# Nanobody mutations against an AHH domain-containing protein

The target is an AHH domain-containing protein from the Chryseobacterium group, and the sequence may cover only one domain.

Target sequence: MLKGDLRQAHHIIPWELYDNPVVQKASLSSNAFHMNEAINGIPLNNVQHYGSHANYNARIEQYLNNWNAANPNATPDQAYNYAMYIIQKAKTAIQNNPTIKINDLIF

Starting nanobody (VHH), numbered sequentially along the chain: QVQLQESGGGLVQPGGSLRLSCAASGSISRYGPLGWYRQAPGKQRELVAAILKSGETLYADSVKGRFTISRDNAKNTVYLQMNSLKPEDTAVYYCTAFNPPGMSEYWGQGTQVTVSS

This is the structural model for those sequences.
């Protein structure tokens, strides 16, 4: 958990997944995905941030791993596009649920 | 931060082979992906091959079955074995190392590969 910084941006694809194959492939794309770029960040309010993020992180990881297994011949650009899709999907869920812990989100 | 230096380029006949080496100034075990790009005159730079931290490899369609990327963490070196070379493979080849936590891409200076009769 962060040191109680209530307005700190959070990585939509979590920092813990920096070694994930989809993240690495996306970094090789023509758009060169990076974990710290603005599109991968979102501010969380106190309710959303509260507690563990383990379920949220596992859900993101499951999406990425399932796609990677289903798409063994994907190009880096295709991996980038999927990463952007997941980012938008999670961002929409977070923004539409300001009173729900991210660990409890279903998306 | 890592510095990368390519070697092994040169002139080779069509059908020939070359092995490119990329020596890193420090440990490569923490980087992923490690890669090779190439740029031919008048063309955009393109990814040739990459090896992920997991060991998974990627290849451009134009080189699949002919090129093999590998790494030797003990020697801090990345290799590109290039077989069945074609004139279309003529380019400057660049070694890369990516560090996602630091948002850094490190590039070598390049080595010329020329495939010509």
């Amino acid at each position: 958990m962060l040191k109680g910084d209530l307005r700190q941006a959070h990585h939509i694809i979590p920092w813990e997944l920096y070694d994930n194959p989809v993240v690495q492939k996306a970094s090789l794309s023509s758009n060169a995905f990076h974990m710290n770029e603005a599109i991968n960040g979102i501010p969380l309010n106190n309710v959303q941030h509260y507690g563990s993020h383990a379920n949220y992180n596992a859900r993101i990881e499951q999406y990425l791993n399932n796609w990677n297994a289903a798409n063994p011949n994907a190009t880096p650009d295709q991996a980038y596009n999927y990463a952007m899709y997941i980012i938008q999907k999670a961002k929409t869920a977070i923004q539409n649920n300001p009173t729900i812990k991210i660990n409890d989100l279903i998306f | 931060q890592v510095q990368l230096q390519e070697s092994g380029g040169g002139l080779v006949q069509p059908g020939g082979s070359l092995r490119l080496s990329c020596a890193a100034s420090g440990s490569i075990s923490r980087y992923g992906p490690l890669g090779w790009y190439r740029q031919a005159p008048g063309k955009q730079r393109e990814l040739v091959a990459a090896i992920l931290k997991s060991g998974e490899t990627l290849y451009a369609d134009s080189v699949k079955g002919r090129f093999t990327i590998s790494r030797d963490n003990a020697k801090n070196t990345v290799y590109l074995q290039m077989n069945s070379l074609k004139p279309e493979d003529t380019a400057v080849y660049y070694c890369t190392a990516f560090n996602p936590p630091g948002m850094s891409e490190y590039w070598g200076q390049g080595t010329q590969v020329t495939v010509s009769s």

All structures and outcomes described here are computed predictions, not experimental measurements.

## Design 1: P101A

P101A, in the binder's CDR3, leaves predicted binding about level with the starting nanobody, which is the initial reference. Proline rests against target Y18. Alanine keeps that contact, reaches target W15 and forms a backbone hydrogen bond to target N36, but these additions bring no clear advantage.

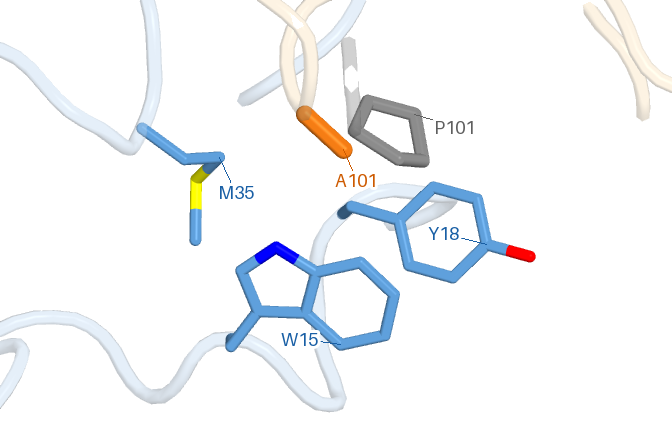
P101A near target W15, Y18 and M35, with the old side chain in gray, the new one in orange and target residues in blue. Only one of the repeated predictions is pictured each time, with dashes for its possible hydrogen bonds; the description keeps to bonds found in a majority of the models.

## Design 2: P33N and F98M

Combining P33N in CDR1 with F98M in CDR3 gives a large predicted loss. In the reference, binder P33 lies against Q24 and L28 of a target helix, and binder F98 against target S27. The mutant cannot be placed reliably. A polar asparagine may suit the hydrophobic L28 poorly, although the two mutations are not separated.

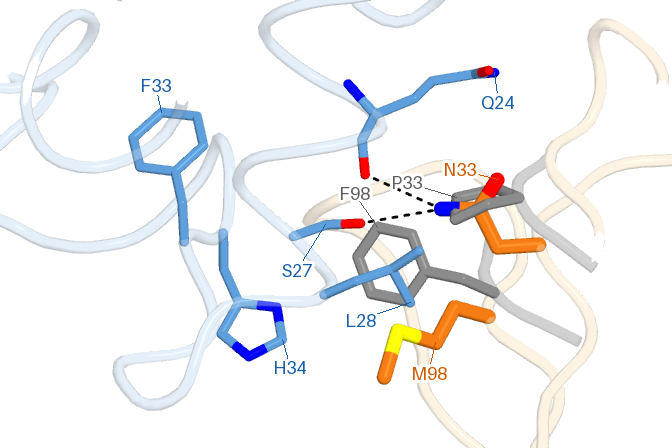
P33N and F98M with target Q24, S27, L28, F33 and H34.

## Design 3: P33E, K53G and P101A

Predicted binding is much weaker with P33E, K53G and P101A, and the binding geometry is uncertain. Glutamate replaces the proline beside target L28 with a charged group. In CDR2, glycine removes the lysine's salt bridge to target D19. P101A is neutral alone, so suspicion falls on the other two mutations.

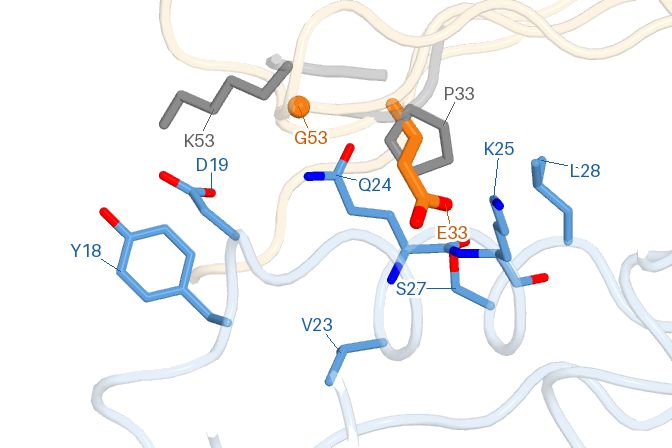
P33E and K53G, overlaid on the reference pose, near target D19, Q24, K25 and L28.

## Design 4: G32L, A50F and P101Y

G32L, A50F and P101Y together are predicted to impair binding. In the reference, G32 in CDR1 grazes target Q24, A50 in CDR2 meets target L28, and P101 meets target Y18. All the replacements are larger, so crowding is plausible, but no dependable model of the complex is available to locate it.

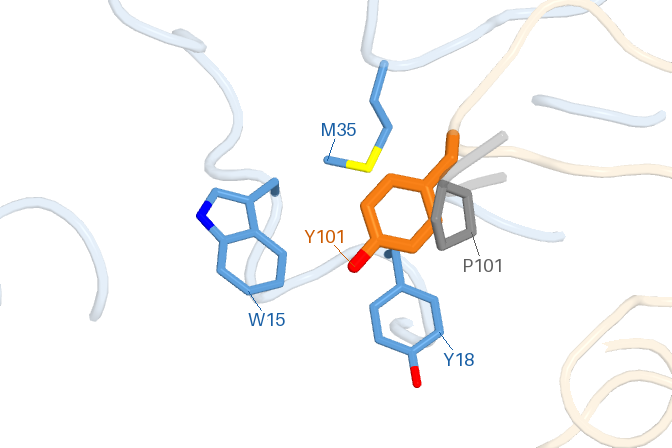
P101Y beside target W15, Y18 and M35.

## Design 5: P100F and P101W

Replacing the adjacent CDR3 prolines, P100F and P101W, produces a predicted loss. Binder P100 only skims target W15, Y18 and M35, whereas phenylalanine settles against Y18. At binder position 101, tryptophan contacts W15 in place of Y18. These aromatic pairings may not make up for the altered shape and rigidity of the loop.

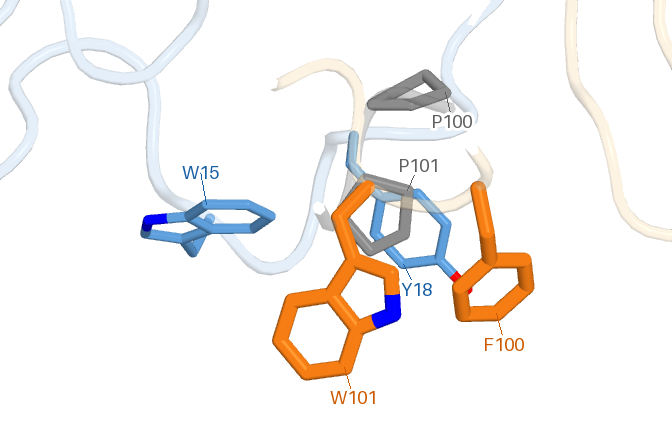
P100F and P101W near target W15 and Y18, with the old binder overlaid on the new pose.

## Design 6: K53S and E105R

K53S in CDR2 with E105R in CDR3 is predicted to improve binding. Serine gives up the lysine's packing and salt bridge with target D19, keeps the backbone hydrogen bond to target Q24, and adds a side-chain hydrogen bond to Q24. Arginine trades the glutamate's contact with target H34 for a hydrogen bond to the backbone of target S27.

A short hydroxyl side chain and a long hydrogen-bond donor thus both engage the target helix, which may explain the gain, though their individual shares are unknown. This design becomes the reference.

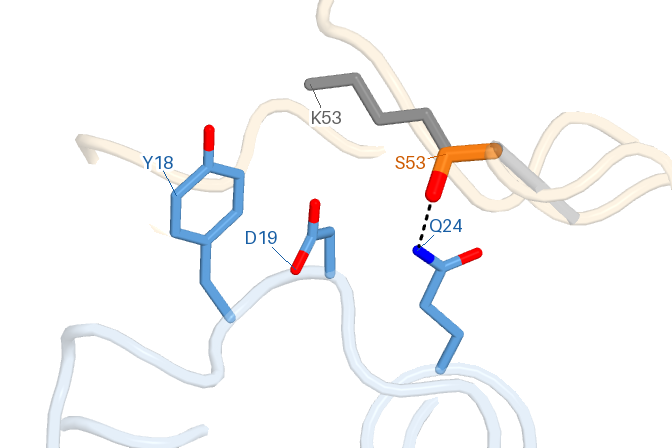
K53S with target Y18, D19 and Q24.

## Design 7: L58F and G102A

With L58F in CDR2 and G102A in CDR3, predicted binding is weaker. Leucine lies along target K25, whereas phenylalanine contacts target T75 and P76. Alanine loses the glycine's faint contact with target H34 and N36.

Elsewhere, binder E56 gains a hydrogen bond to target N68, but binder L52 leaves K25 and framework Y37 loses its packing and hydrogen bond with target L28. The larger ring may shift the binder along the helix, although L58F is not tested alone.

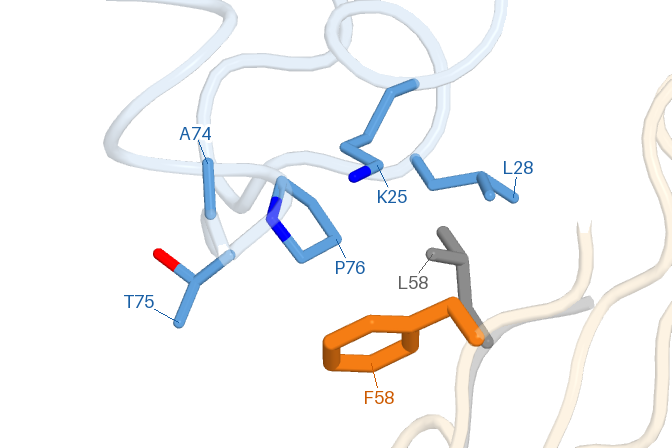
L58F among target K25, L28, A74, T75 and P76.

## Design 8: P100V

P100V makes no appreciable difference to predicted binding. In the current reference, binder P100 sits against target Y18, and valine does the same. One compact nonpolar side chain appears to stand in for another, and the reference is unchanged.

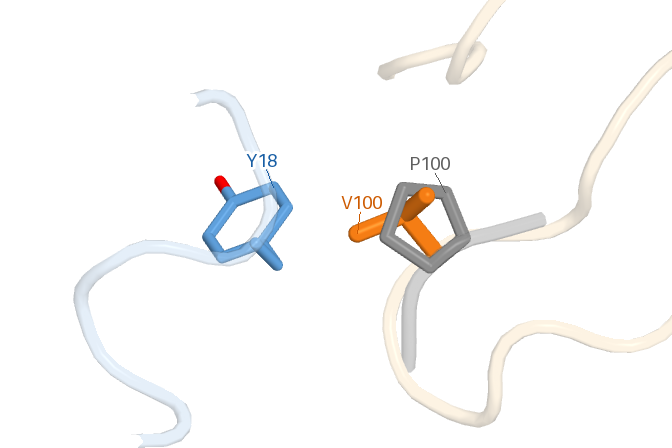
P100V next to target Y18.

## Design 9: G102N

Predicted binding is essentially unchanged by G102N. The CDR3 glycine is marginally in touch with target H34 and N36, and asparagine only brushes H34. Its amide finds no hydrogen-bond partner on the target.

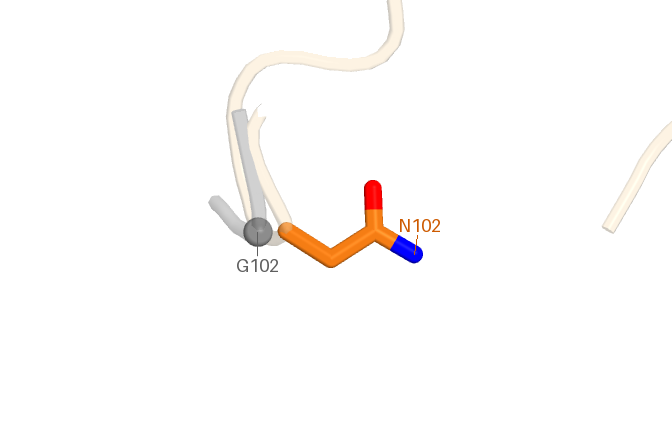
G102N, with no target residue close enough to be drawn.

## Design 10: R30K, L52Y and S53D

R30K, L52Y and S53D cause a large predicted loss, and the complex cannot be modelled with confidence. In the reference, R30 in CDR1 has no persistent contact with the target, L52 in CDR2 nestles against target P21, Q24 and K25, and S53 hydrogen-bonds to Q24. Tyrosine may be too large for the leucine's site, and aspartate may be repelled by target D19, but neither explanation is tested separately.

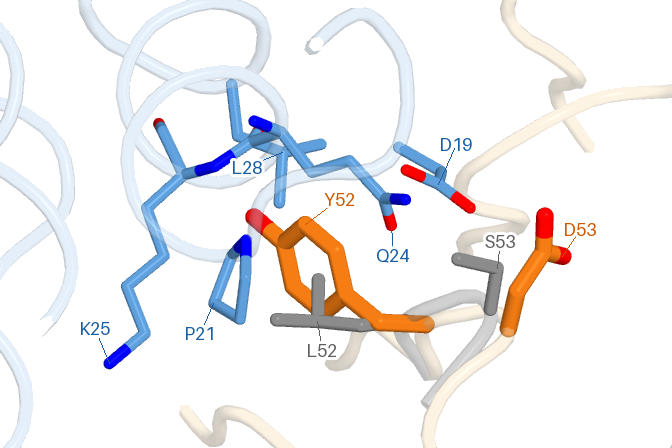
L52Y and S53D, overlaid on the reference pose, with target D19, P21, Q24, K25 and L28.

## Design 11: P101A

On the reference carrying K53S and E105R, P101A is neutral for predicted binding. Here the proline makes no lasting contact with the target, and alanine only grazes target W15. This part of CDR3 seems too loosely engaged for the exchange to matter.

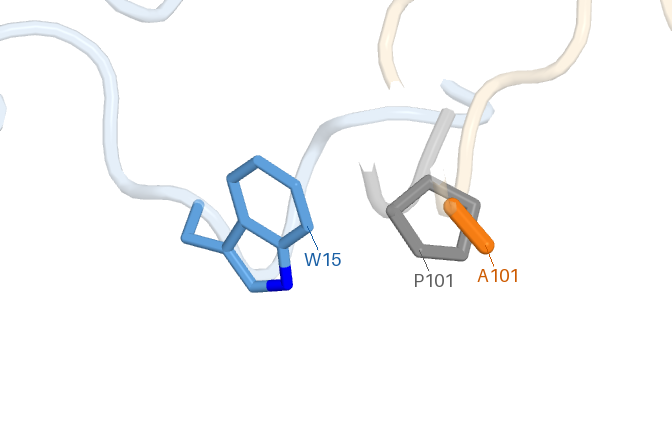
P101A near target W15.

## Design 12: G102E

G102E yields neither a predicted gain nor a loss. Glutamate drops the glycine's slight contact with target H34 and N36 and finds no replacement. Binder R105 picks up a further hydrogen bond to target S27, without evident benefit, and the reference stands.

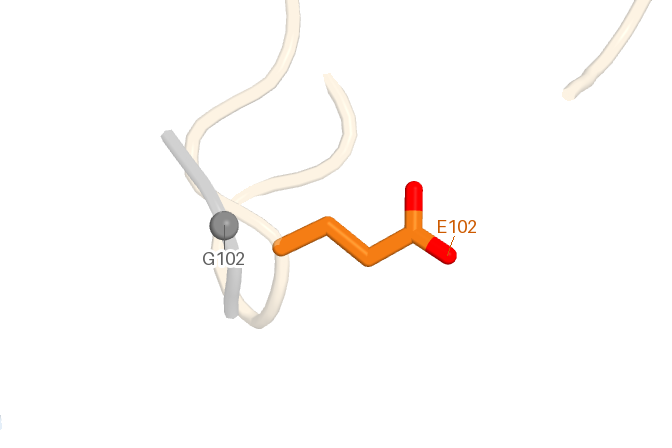
G102E, with no target residue near enough to appear.

## Design 13: F98T, P100V and M103G

The CDR3 mutations F98T, P100V and M103G give a predicted gain. Threonine retains only a trace of the phenylalanine's contact with target S27. Glycine gives up the methionine's packing against target M35 and its backbone hydrogen bond to target H34. Valine moves from the proline's partner, target Y18, to target Q24 and M35, and forms a main-chain hydrogen bond with M35.

Binder P101 gains a backbone hydrogen bond to target N36, and binder E56 bonds to target N68, while binder Y37 lets go of target L28. Because P100V alone is neutral, the smaller neighbours may allow the loop to settle, with valine supplying a backbone NH that proline lacks. All three mutations are carried into the new reference.

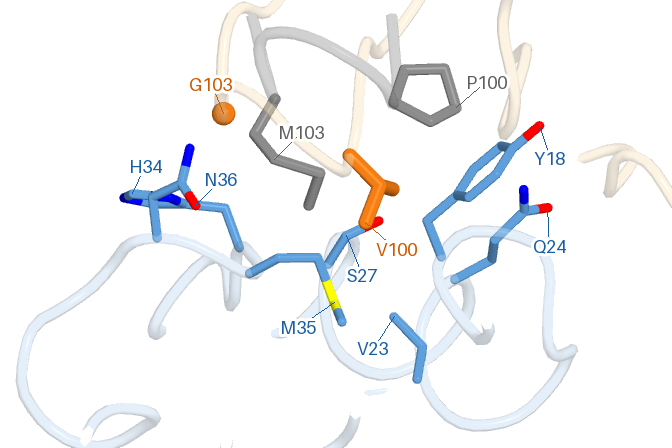
P100V and M103G with target Y18, V23, Q24, S27, H34, M35 and N36.

## Design 14: G102T

G102T leaves predicted binding about where it is. Threonine, like glycine, makes only glancing contact with target H34 and N36. Together with the neutral asparagine and glutamate mutations, this suggests that the side chain at binder position 102 contributes little.

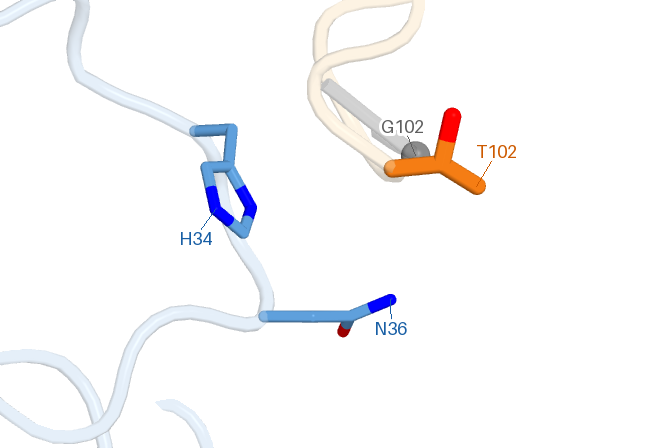
G102T beside target H34 and N36.

## Design 15: P33G

P33G alone is predicted to impair binding severely. The CDR1 proline fits against target Q24 and L28, which glycine scarcely reaches. Binder L47 moves from L28 to target P76, binder V100 leaves Q24, and binder E56 loses its bond to target N68. A restored hydrogen bond from binder Y37 to the L28 backbone and closer contact between binder T98 and target S27 do not compensate.

The proline ring probably provides both nonpolar surface and a rigid backbone. That reading also fits the large predicted losses in the designs containing P33N and P33E.

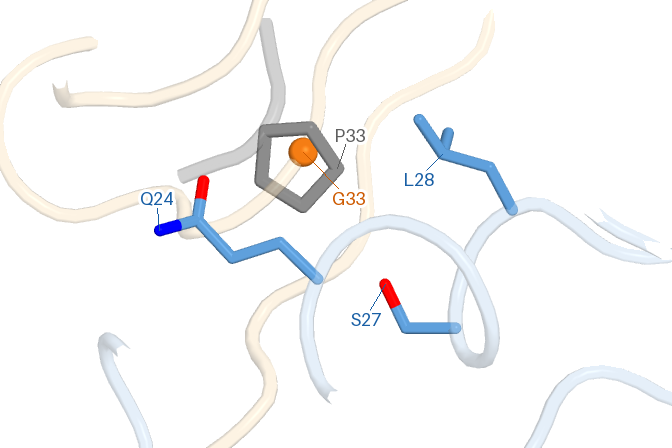
P33G with target Q24, S27 and L28.

## Design 16: G32A and S53N

Predicted binding weakens with G32A and S53N. Alanine, like glycine, only skims target Q24. Asparagine keeps the backbone hydrogen bond to Q24 but loses the serine's side-chain bond, instead contacting and hydrogen-bonding to target D19. Binder Y37 regains its bond to the target L28 backbone, and binder E56 loses its bond to target N68.

As in design 6, the side chain bonded to Q24 belongs to the favored design, although a cost from G32A cannot be excluded.

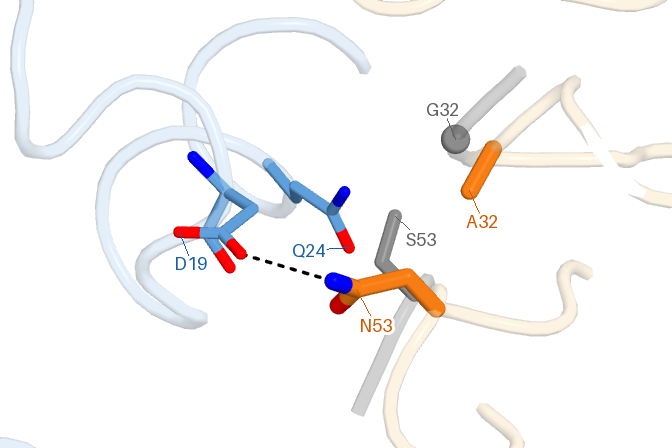
S53N and G32A near target D19 and Q24.

## Design 17: P101A

On the reference with the remodelled CDR3, P101A is predicted to improve binding. Proline contacts target W15 and Y18, and its backbone bonds to target N36. Alanine keeps the W15 contact and the hydrogen bond but releases Y18. Neighbouring binder V100 then leaves target Q24 and fits against target Y18, V23 and S27.

Removing the ring appears to let valine occupy this largely nonpolar site. That would explain why the mutation is neutral in designs 1 and 11, where position 100 is still proline. This design becomes the reference.

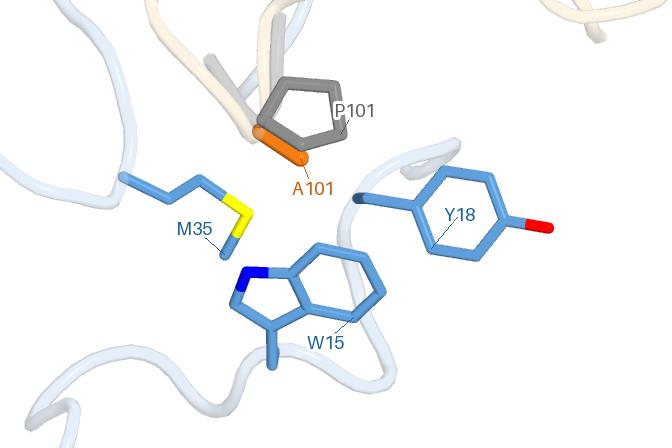
P101A alongside target W15, Y18 and M35.

## Design 18: E56L and R105Y

E56L in CDR2 with R105Y in CDR3 makes predicted binding much weaker, and no reliable placement emerges. Leucine cannot reproduce the glutamate's salt bridge to target K25 or its hydrogen bond to target N68. Tyrosine replaces the flexible arginine that bonds to the target S27 backbone. Losing these polar links is a plausible cause, but the cost cannot be divided between them.

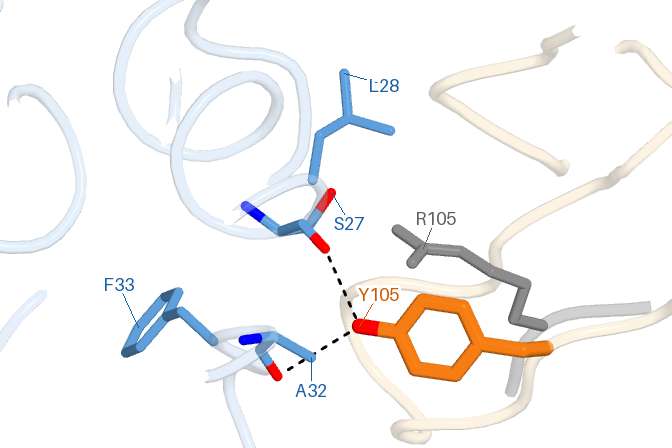
R105Y with target S27, L28, A32 and F33.

## The resulting nanobody

Design 17 is the best overall, with a confidently modelled interface and much stronger predicted binding than the starting nanobody. It carries K53S, F98T, P100V, P101A, M103G and E105R.

Final sequence: QVQLQESGGGLVQPGGSLRLSCAASGSISRYGPLGWYRQAPGKQRELVAAILSSGETLYADSVKGRFTISRDNAKNTVYLQMNSLKPEDTAVYYCTATNVAGGSRYWGQGTQVTVSS

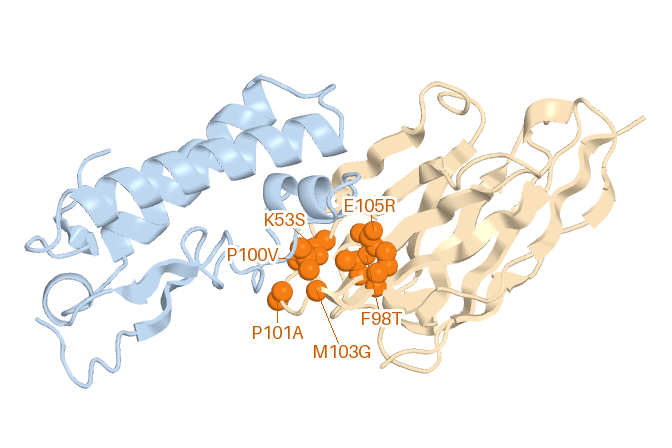
The final complex, with the target in pale blue, the binder in pale orange and side chains that differ from the start as orange spheres.

## What the predictions favor

The interface centres on the target helix that includes P21 to L28. The predictions favor nonpolar side chains of modest size against it: binder P33, L47 and A50 around target L28, and binder L52 and L58 along target K25. Proline at position 33 has the most direct support.

The favored polar partners are a small serine at binder position 53 for target Q24, a glutamate at 56 for target K25 and N68, and an arginine at 105 for the target S27 backbone, although each is tested only alongside other mutations. The salt bridge to target D19 and the contacts of binder Y37 appear dispensable.

In CDR3, the predictions favor valine at 100 and alanine at 101, in the company of the small T98 and G103. This arrangement gives nonpolar contact with target W15, Y18 and V23, and backbone hydrogen bonds to target M35 and N36. Binder position 102 tolerates polar and acidic side chains.

Replacing binder P33 is best avoided, as is removing the charged pair at 56 and 105 together. Every design that introduces an aromatic ring, at binder position 50, 52, 58, 100, 101 or 105, has weaker predicted binding, though none tests such a mutation alone. On this target, the predictions favor compact side chains and a closely fitted backbone over added bulk.